Client: The target is a Fluviicoccus protein of the polyketide cyclase/dehydrase/lipid transport family, possibly just one domain of it: MAVVESKQFIHAPRDEVYQVAQALDEYARWDAAAPSMSLAVPQDGIRVGQQLRVRDRSGFNLVLEYIQVSTQSTSVKMVSGPFFIDRFAGSWLFEDRNGITFARFKYVLTLKKWMLPWLTEYLAGWWLQKQTDKRLLALKTWCESRRSGQPVLFHPASPCSKA

My starting design is a 67-residue helical minibinder: MDEFFDLLMAGLFEIVKARAKRNGNDEISRRFGSKEEFIAYVKEKFEAGDPDALEELAREMREAYDA

Here is the predicted structure of the unmutated complex.
């Protein structure tokens, strides 16, 4: 089983960072490798049991299911995906740390038995760690660049001021 | 799927080939002249719906590595 984890401090408010991370239709703005994503039942939004269809540029087609959604974290598992993958799961956690955000991305991957996982999962873990680090750094850069280019205050009109 | 799958299969091929050669076994390198030929074979057998060929290949790769 390949397990990867990436952590960053992001100099932006937690609610703002979480809102960016949940804005599926805007992923390409901050993640250069952003896949195409759509919800199975778009009118329901992100909720436990909702499914997310993911198609990336490498032809990687996944159906994920949200298994945990809160104000600070989101977790998913693969319910359908590439023929060589056995299991995939991921979580994003965002904590407030005295006005800045601690972000943690975590992923778990297992490969089919005929893939020789005793060797290929090591390679997959290395690759997934690199991709995860790049994605979290891109999120950090985007959120921090928005603050430096514009005075942003937590006033009531901001997206994070609503329930 | 092509980039990630190709990465994994290329890595598997090169590692097993190098390990088998240290053990005096060049059967894998004789059967597949390159990682590209190995990857093409795996994709062909998957697309043909031939799980027995994939399992046989996996057994052969494991044996070459362990020898």
């Amino acid at each position: 089983m390949a397990v990867v984890e990436s952590k960053q401090f992001i100099h932006a408010p937690r609610d703002e960072v979480y809102q960016v991370a949940q804005a599926l239709d805007e992923y390409a703005r901050w993640d250069a490798a952003a896949p195409s994503m759509s919800l199975a039942v778009p009118q329901d939004g992100i909720r436990v049991g909702q499914q997310l269809r993911v198609r990336d540029r490498s032809g990687f087609n996944l159906v994920l299911e949200y298994i945990q959604v809160s104000t600070q974290s989101t977790s998913v598992k693969m319910v359908s995906g590439p023929f060589f993958i056995d299991r995939f799961a991921g979580s994003w956690l965002f904590e407030d740390r005295n006005g800045i955000t601690f972000a943690r991305f975590k992923y778990v991957l297992t490969l089919k038995k005929w893939m020789l996982p005793w060797l290929t999962e090591y390679l997959a873990g290395w690759w997934l760690q690199k991709q995860t680090d790049k994605r979290l750094l891109a999120l950090k850069t985007w959120c921090e660049s928005r603050r430096s280019g514009q005075p942003v205050l937590f006033h009531p009109a901001s997206p994070c001021s609503k329930a | 799927m092509d980039e990630f799958f190709d990465l994994l299969m290329a890595g598997l091929f090169e590692i097993v080939k190098a390990r088998a050669k240290r053990n005096g076994n060049d059967e894998i390198s004789r059967r597949f002249g390159s990682k590209e030929e190995f990857i093409a074979y795996v994709k062909e057998k998957f697309e043909a719906g031939d799980p027995d060929a994939l399992e046989e290949l996996a057994r052969e790769m494991r044996e070459a590595y362990d020898a």

What is the site like?

Consultant: It is largely hydrophobic. The target presents a mostly helical stretch from W114 to W127, a loop carrying F83 and F84, and a patch around D56, S58 and F60. All the structures and binding outcomes here are computed, and none is measured. Each design is compared with the template, meaning the best design so far.

Client: Where does a design with M1->W, D2->N and A58->E stand relative to the template?

Consultant: Far behind in predicted binding. In the template, binder M1 and D2 form backbone hydrogen bonds with target S58, M1 lies against target F60, F83 and F84, and binder A58 meets target W114 and L116. The new design has no reliable pose. Extra bulk or a charge beside hydrophobic residues could be responsible, but the edits cannot be separated.

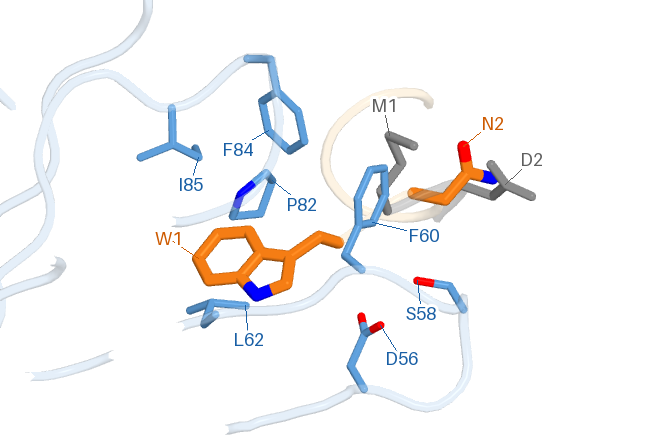
Binder M1->W and D2->N near target D56, S58, F60 and F84, with old side chains gray, new ones orange and target residues blue. In every panel, a dashed line is a polar contact in that particular model; the text follows the consensus of the predictions, so the two can differ.

Client: E47->R: good idea or bad idea?

Consultant: Neither, really. Predicted binding holds steady. Position 47, in the binder's third helix, makes no lasting target contact with either charge. Neighboring binder F46 picks up target W114, to no evident benefit.

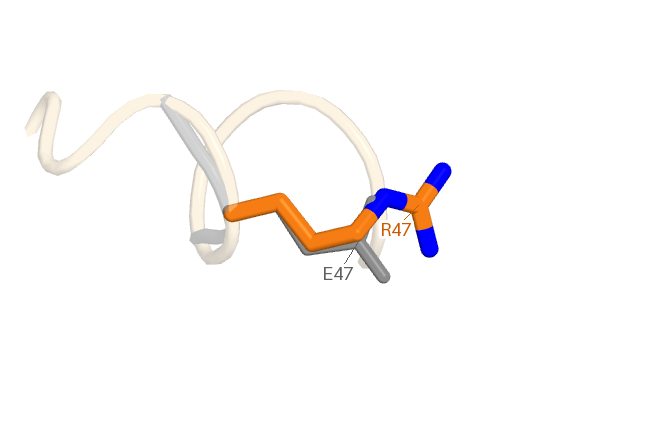
Binder E47->R, with the old binder laid onto the new pose and no target residue close enough to draw.

Client: Were the binder to carry D2->S, how would it fare?

Consultant: Likely on par with the template. At the start of the first helix, serine trades the backbone hydrogen bond with target S58 for contact with target F60, which binder M1 gives up. The changes may roughly cancel.

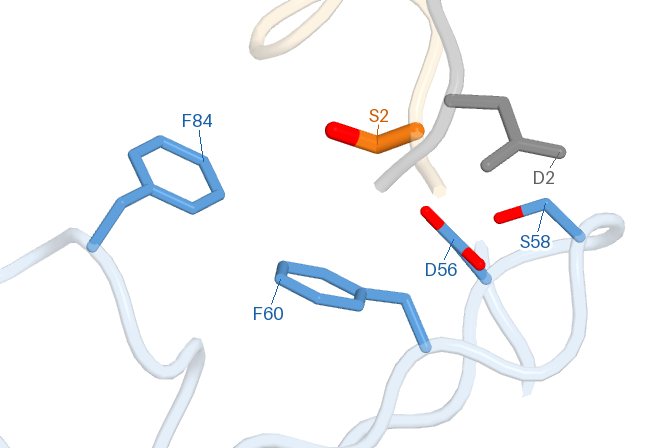
Binder D2->S with target D56, S58, F60 and F84.

Client: Where does K43->E stand?

Consultant: Behind the template, as modelled. Neither residue keeps in contact with the target from this third-helix position. Binder M1 loses target F60, but that also happens with D2->S, so the contacts leave the drop unexplained.

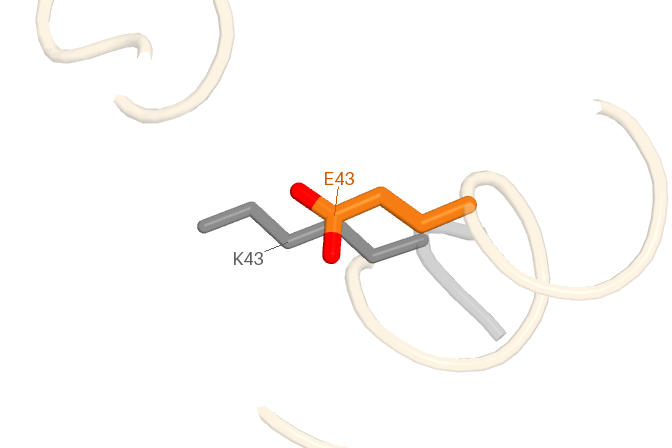
Binder K43->E, with no target residue close enough to draw.

Client: Is F4->Y a good idea or a bad one?

Consultant: A bad one; predicted binding drops sharply. Binder F4, in the first helix, nestles among target F60, F84, L109, A124 and W127. With tyrosine, no dependable pose emerges. Its hydroxyl probably finds neither room nor a hydrogen-bond partner in that greasy pocket.

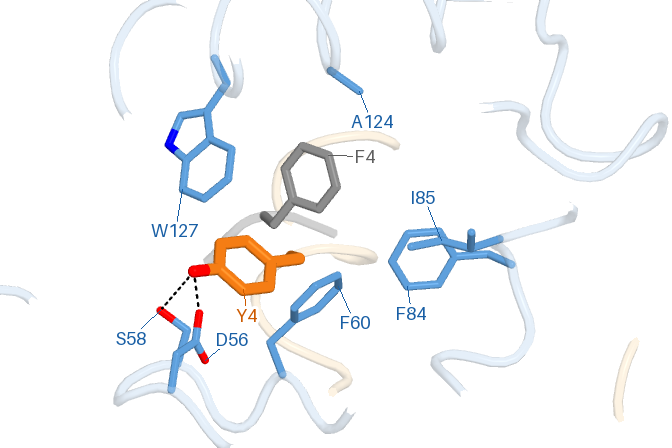
Binder F4->Y amid target F60, F84, A124 and W127.

Client: How would the binder fare with F4->I?

Consultant: Likely worse than the template. Isoleucine keeps target F84 and W127 but loses F60, L109 and A124. Taken with the tyrosine result, this suggests the pocket needs both the reach of a ring and a wholly nonpolar side chain.

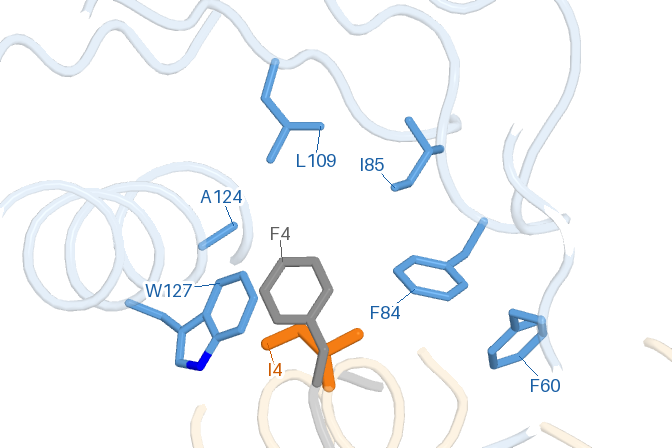
Binder F4->I with target F60, F84, L109, A124 and W127.

Client: Where do L12->Y, F46->Y and R62->Y together leave us?

Consultant: Behind the template in the prediction, with a shifted pose. Binder Y12 loses target L119 but adds M115 and a hydrogen bond to the W114 backbone. Binder position 46 moves from target F83 to F60 and the N61 backbone, and position 62 from target W118 to W114. Despite some new contacts elsewhere, binder F5 loses target F83 and M115, and binder I15 loses target L123. The new hydrogen bonds may not repay that lost packing, though no single edit can be blamed.

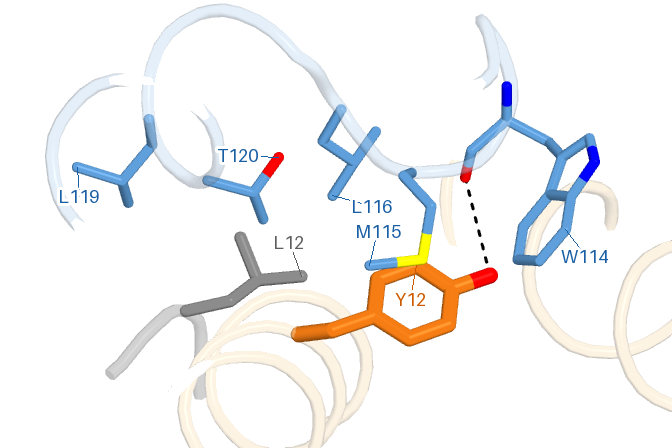
Binder L12->Y with target W114, M115, L116, L119 and T120.

Client: M9->F: good or bad for binding?

Consultant: Bad; the computed drop is large. Binder M9 rests against target M115 from the first helix, and phenylalanine leaves the complex without a trustworthy pose. A rigid ring may not fit where a flexible chain does.

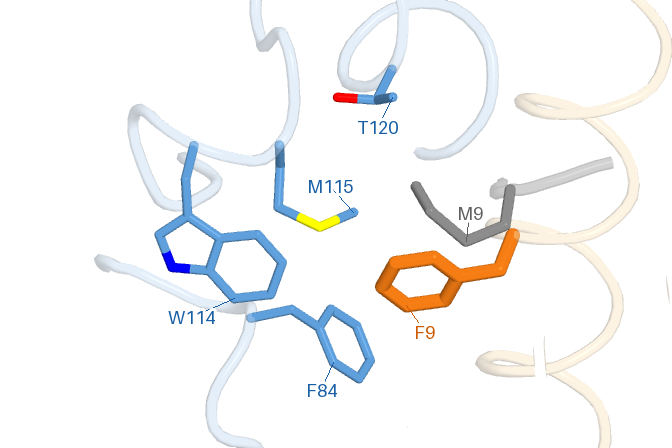
Binder M9->F near target F84, W114, M115 and T120.

Client: Suppose the binder carries D2->S, M9->L and P51->M.

Consultant: It is likely better, and this becomes the template. Binder S2 only grazes target S58, G59 and F84, while binder L9 preserves the contact with target M115. In the fourth helix, P51 has no steady contact, but methionine reaches target W114, as binder F46 now does too. Covering that tryptophan is a plausible gain, and D2->S alone is neutral, but neither of the other edits is isolated.

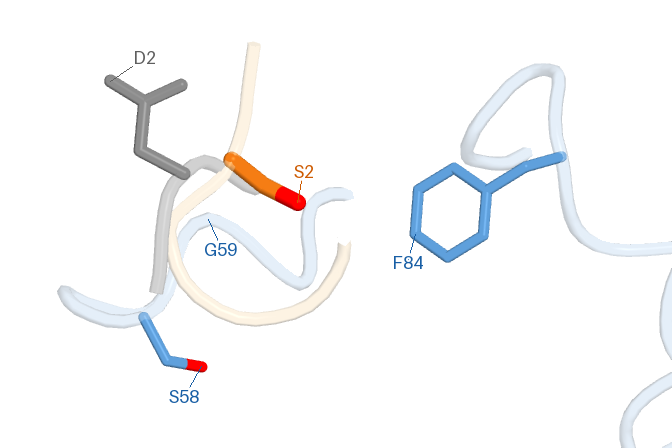
Binder D2->S beside target S58, G59 and F84.

Client: Where does L8->F stand against that template?

Consultant: Far behind in modelled binding. Binder L8 sits at the heart of the first helix's binding face, enclosed by target residues including M115, L123 and A124. Phenylalanine yields no credible pose, presumably because leucine already fills the space.

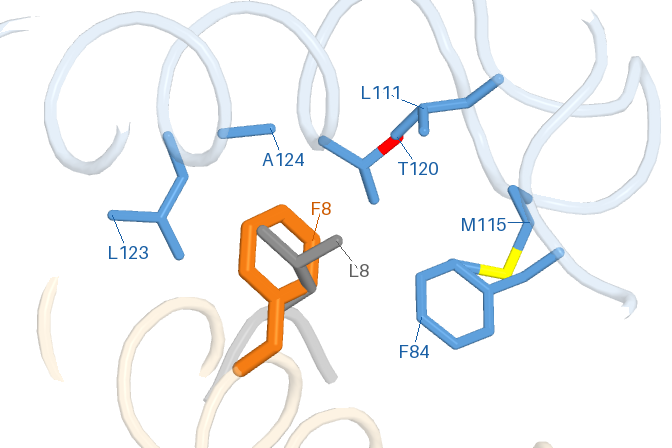
Binder L8->F among target F84, L111, M115, T120, L123 and A124.

Client: And L7->F, good idea or bad?

Consultant: Good idea; predicted affinity rises, and the edit joins the template. Leucine touches only target W127, whereas phenylalanine spans L123, W126 and W127. Binder E3 also gains target W127, though a few contacts elsewhere are lost. Unlike its enclosed neighbor, position 7 seems to have room for a ring, with target tryptophans to lie against.

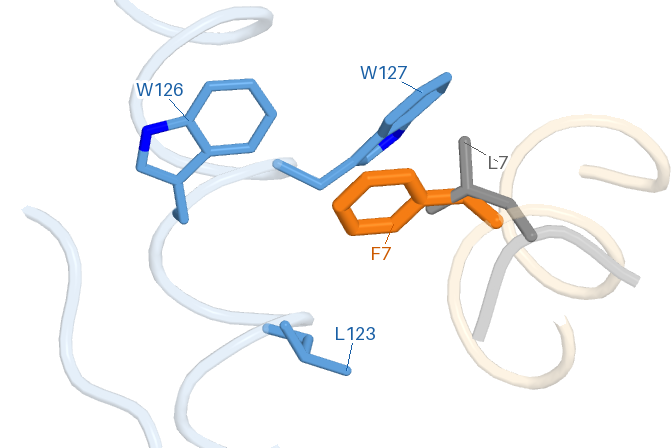
Binder L7->F with target L123, W126 and W127.

Client: Were this template to carry E47->R, how would it fare?

Consultant: Likely on par again, so the edit is not kept. Neither side chain engages the target, which fits the apparent indifference to charge here.

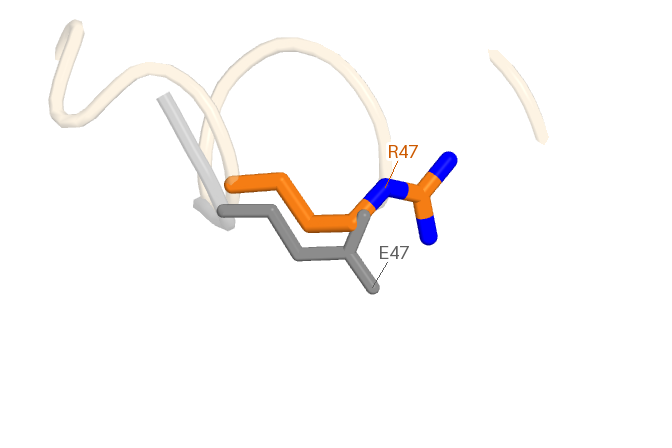
Binder E47->R, with no target residue near enough to be shown.

Client: Where does F46->G stand?

Consultant: Ahead in the prediction, making it the new template. Binder F46 leans on target F83, which glycine scarcely brushes. Meanwhile binder V42 reaches target W114, and binder M1 gains a backbone hydrogen bond to target S58. Removing the ring may let the binder settle more closely, so an existing contact is not necessarily a useful one.

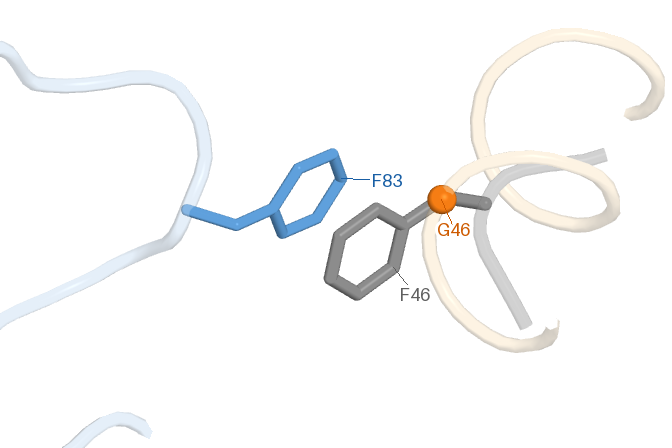
Binder F46->G beside target F83.

Client: M1->F: good idea or bad?

Consultant: Bad idea; expected binding falls. Binder M1 now makes backbone hydrogen bonds with target D56 and S58 and tucks against F60 and P82. Phenylalanine retains only a faint touch on target S58. Methionine's flexibility probably lets the binder's tip seat properly, which would also fit the earlier design containing tryptophan here.

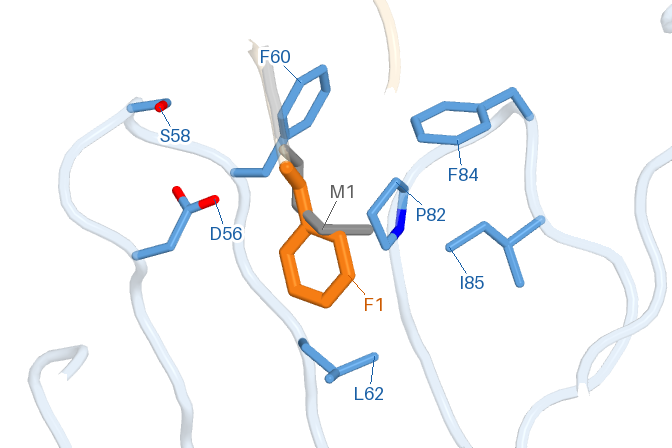
Binder M1->F near target D56, S58, F60 and P82.

Client: How would a binder with L54->Y fare?

Consultant: Likely much worse than the template. Binder L54, in the fourth helix, contacts target W114. Tyrosine keeps that and adds target F83, but the binder loses V42's contact with target W114 and M1's hydrogen bond to target S58. Those are the gains that come with F46->G, so bulk near target F83 may be wedging the partners apart.

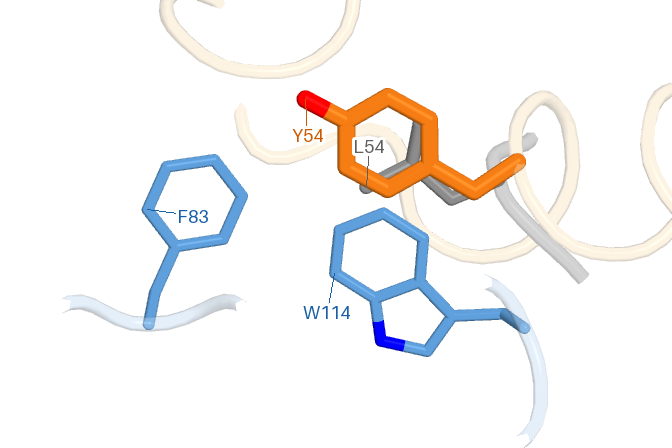
Binder L54->Y with target F83 and W114.

Client: Where does a design with S2->D, F7->A and M51->F stand?

Consultant: Far behind, by prediction. Binder D2 loses serine's backbone hydrogen bond to target S58, and A7 no longer reaches target L123, W126 or W127. Binder F51 keeps target W114 and adds F83. Binder M1 also loses its bond to target S58, and L8 loses target F84 and L111. The missing ring at 7 and crowding at 51 are both plausible causes, but this design cannot distinguish them.

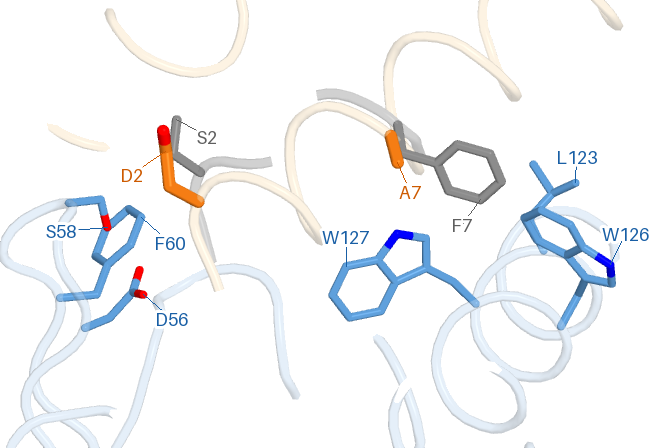
Binder S2->D and F7->A with target D56, S58, F60, L123, W126 and W127.

Client: Which design is best overall?

Consultant: The one carrying D2->S, L7->F, M9->L, F46->G and P51->M. It is predicted to bind far better than the start, with a confidently modelled interface: MSEFFDFLLAGLFEIVKARAKRNGNDEISRRFGSKEEFIAYVKEKGEAGDMDALEELAREMREAYDA

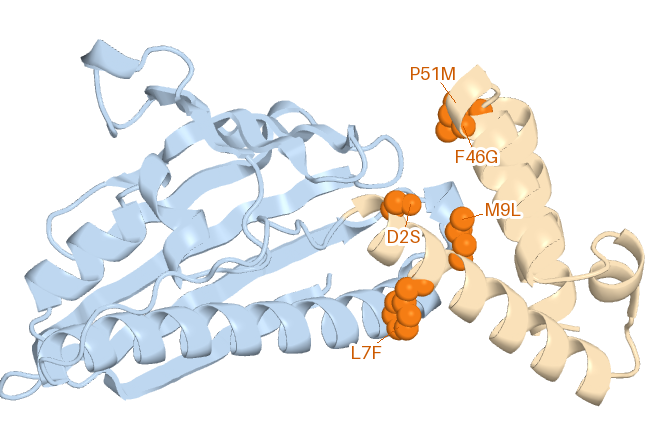
The final complex, with the target pale blue, the binder pale orange and side chains that differ from the start as orange spheres.

Client: So what does this target want from a binder?

Consultant: The predictions favor a closely fitted, hydrophobic first helix. On the binder, that means phenylalanine at 4 for the pocket by target F84 and L109, phenylalanine at 7 against target W126 and W127, leucine at 8, and leucine or methionine at 9. Binder F5, L12 and I15 extend this face, though their individual worth is untested. A flexible methionine at 1 appears to help the backbone hydrogen-bond to target D56 and S58.

Around target W114, they favor aliphatic side chains, such as binder V42, M51 and L54, with glycine leaving space at 46. On the binder, they argue against rings at 1, 8 and 9, a hydroxyl or a smaller side chain at 4, glutamate at 43, and bulk at 46 or 54 that crowds target F83.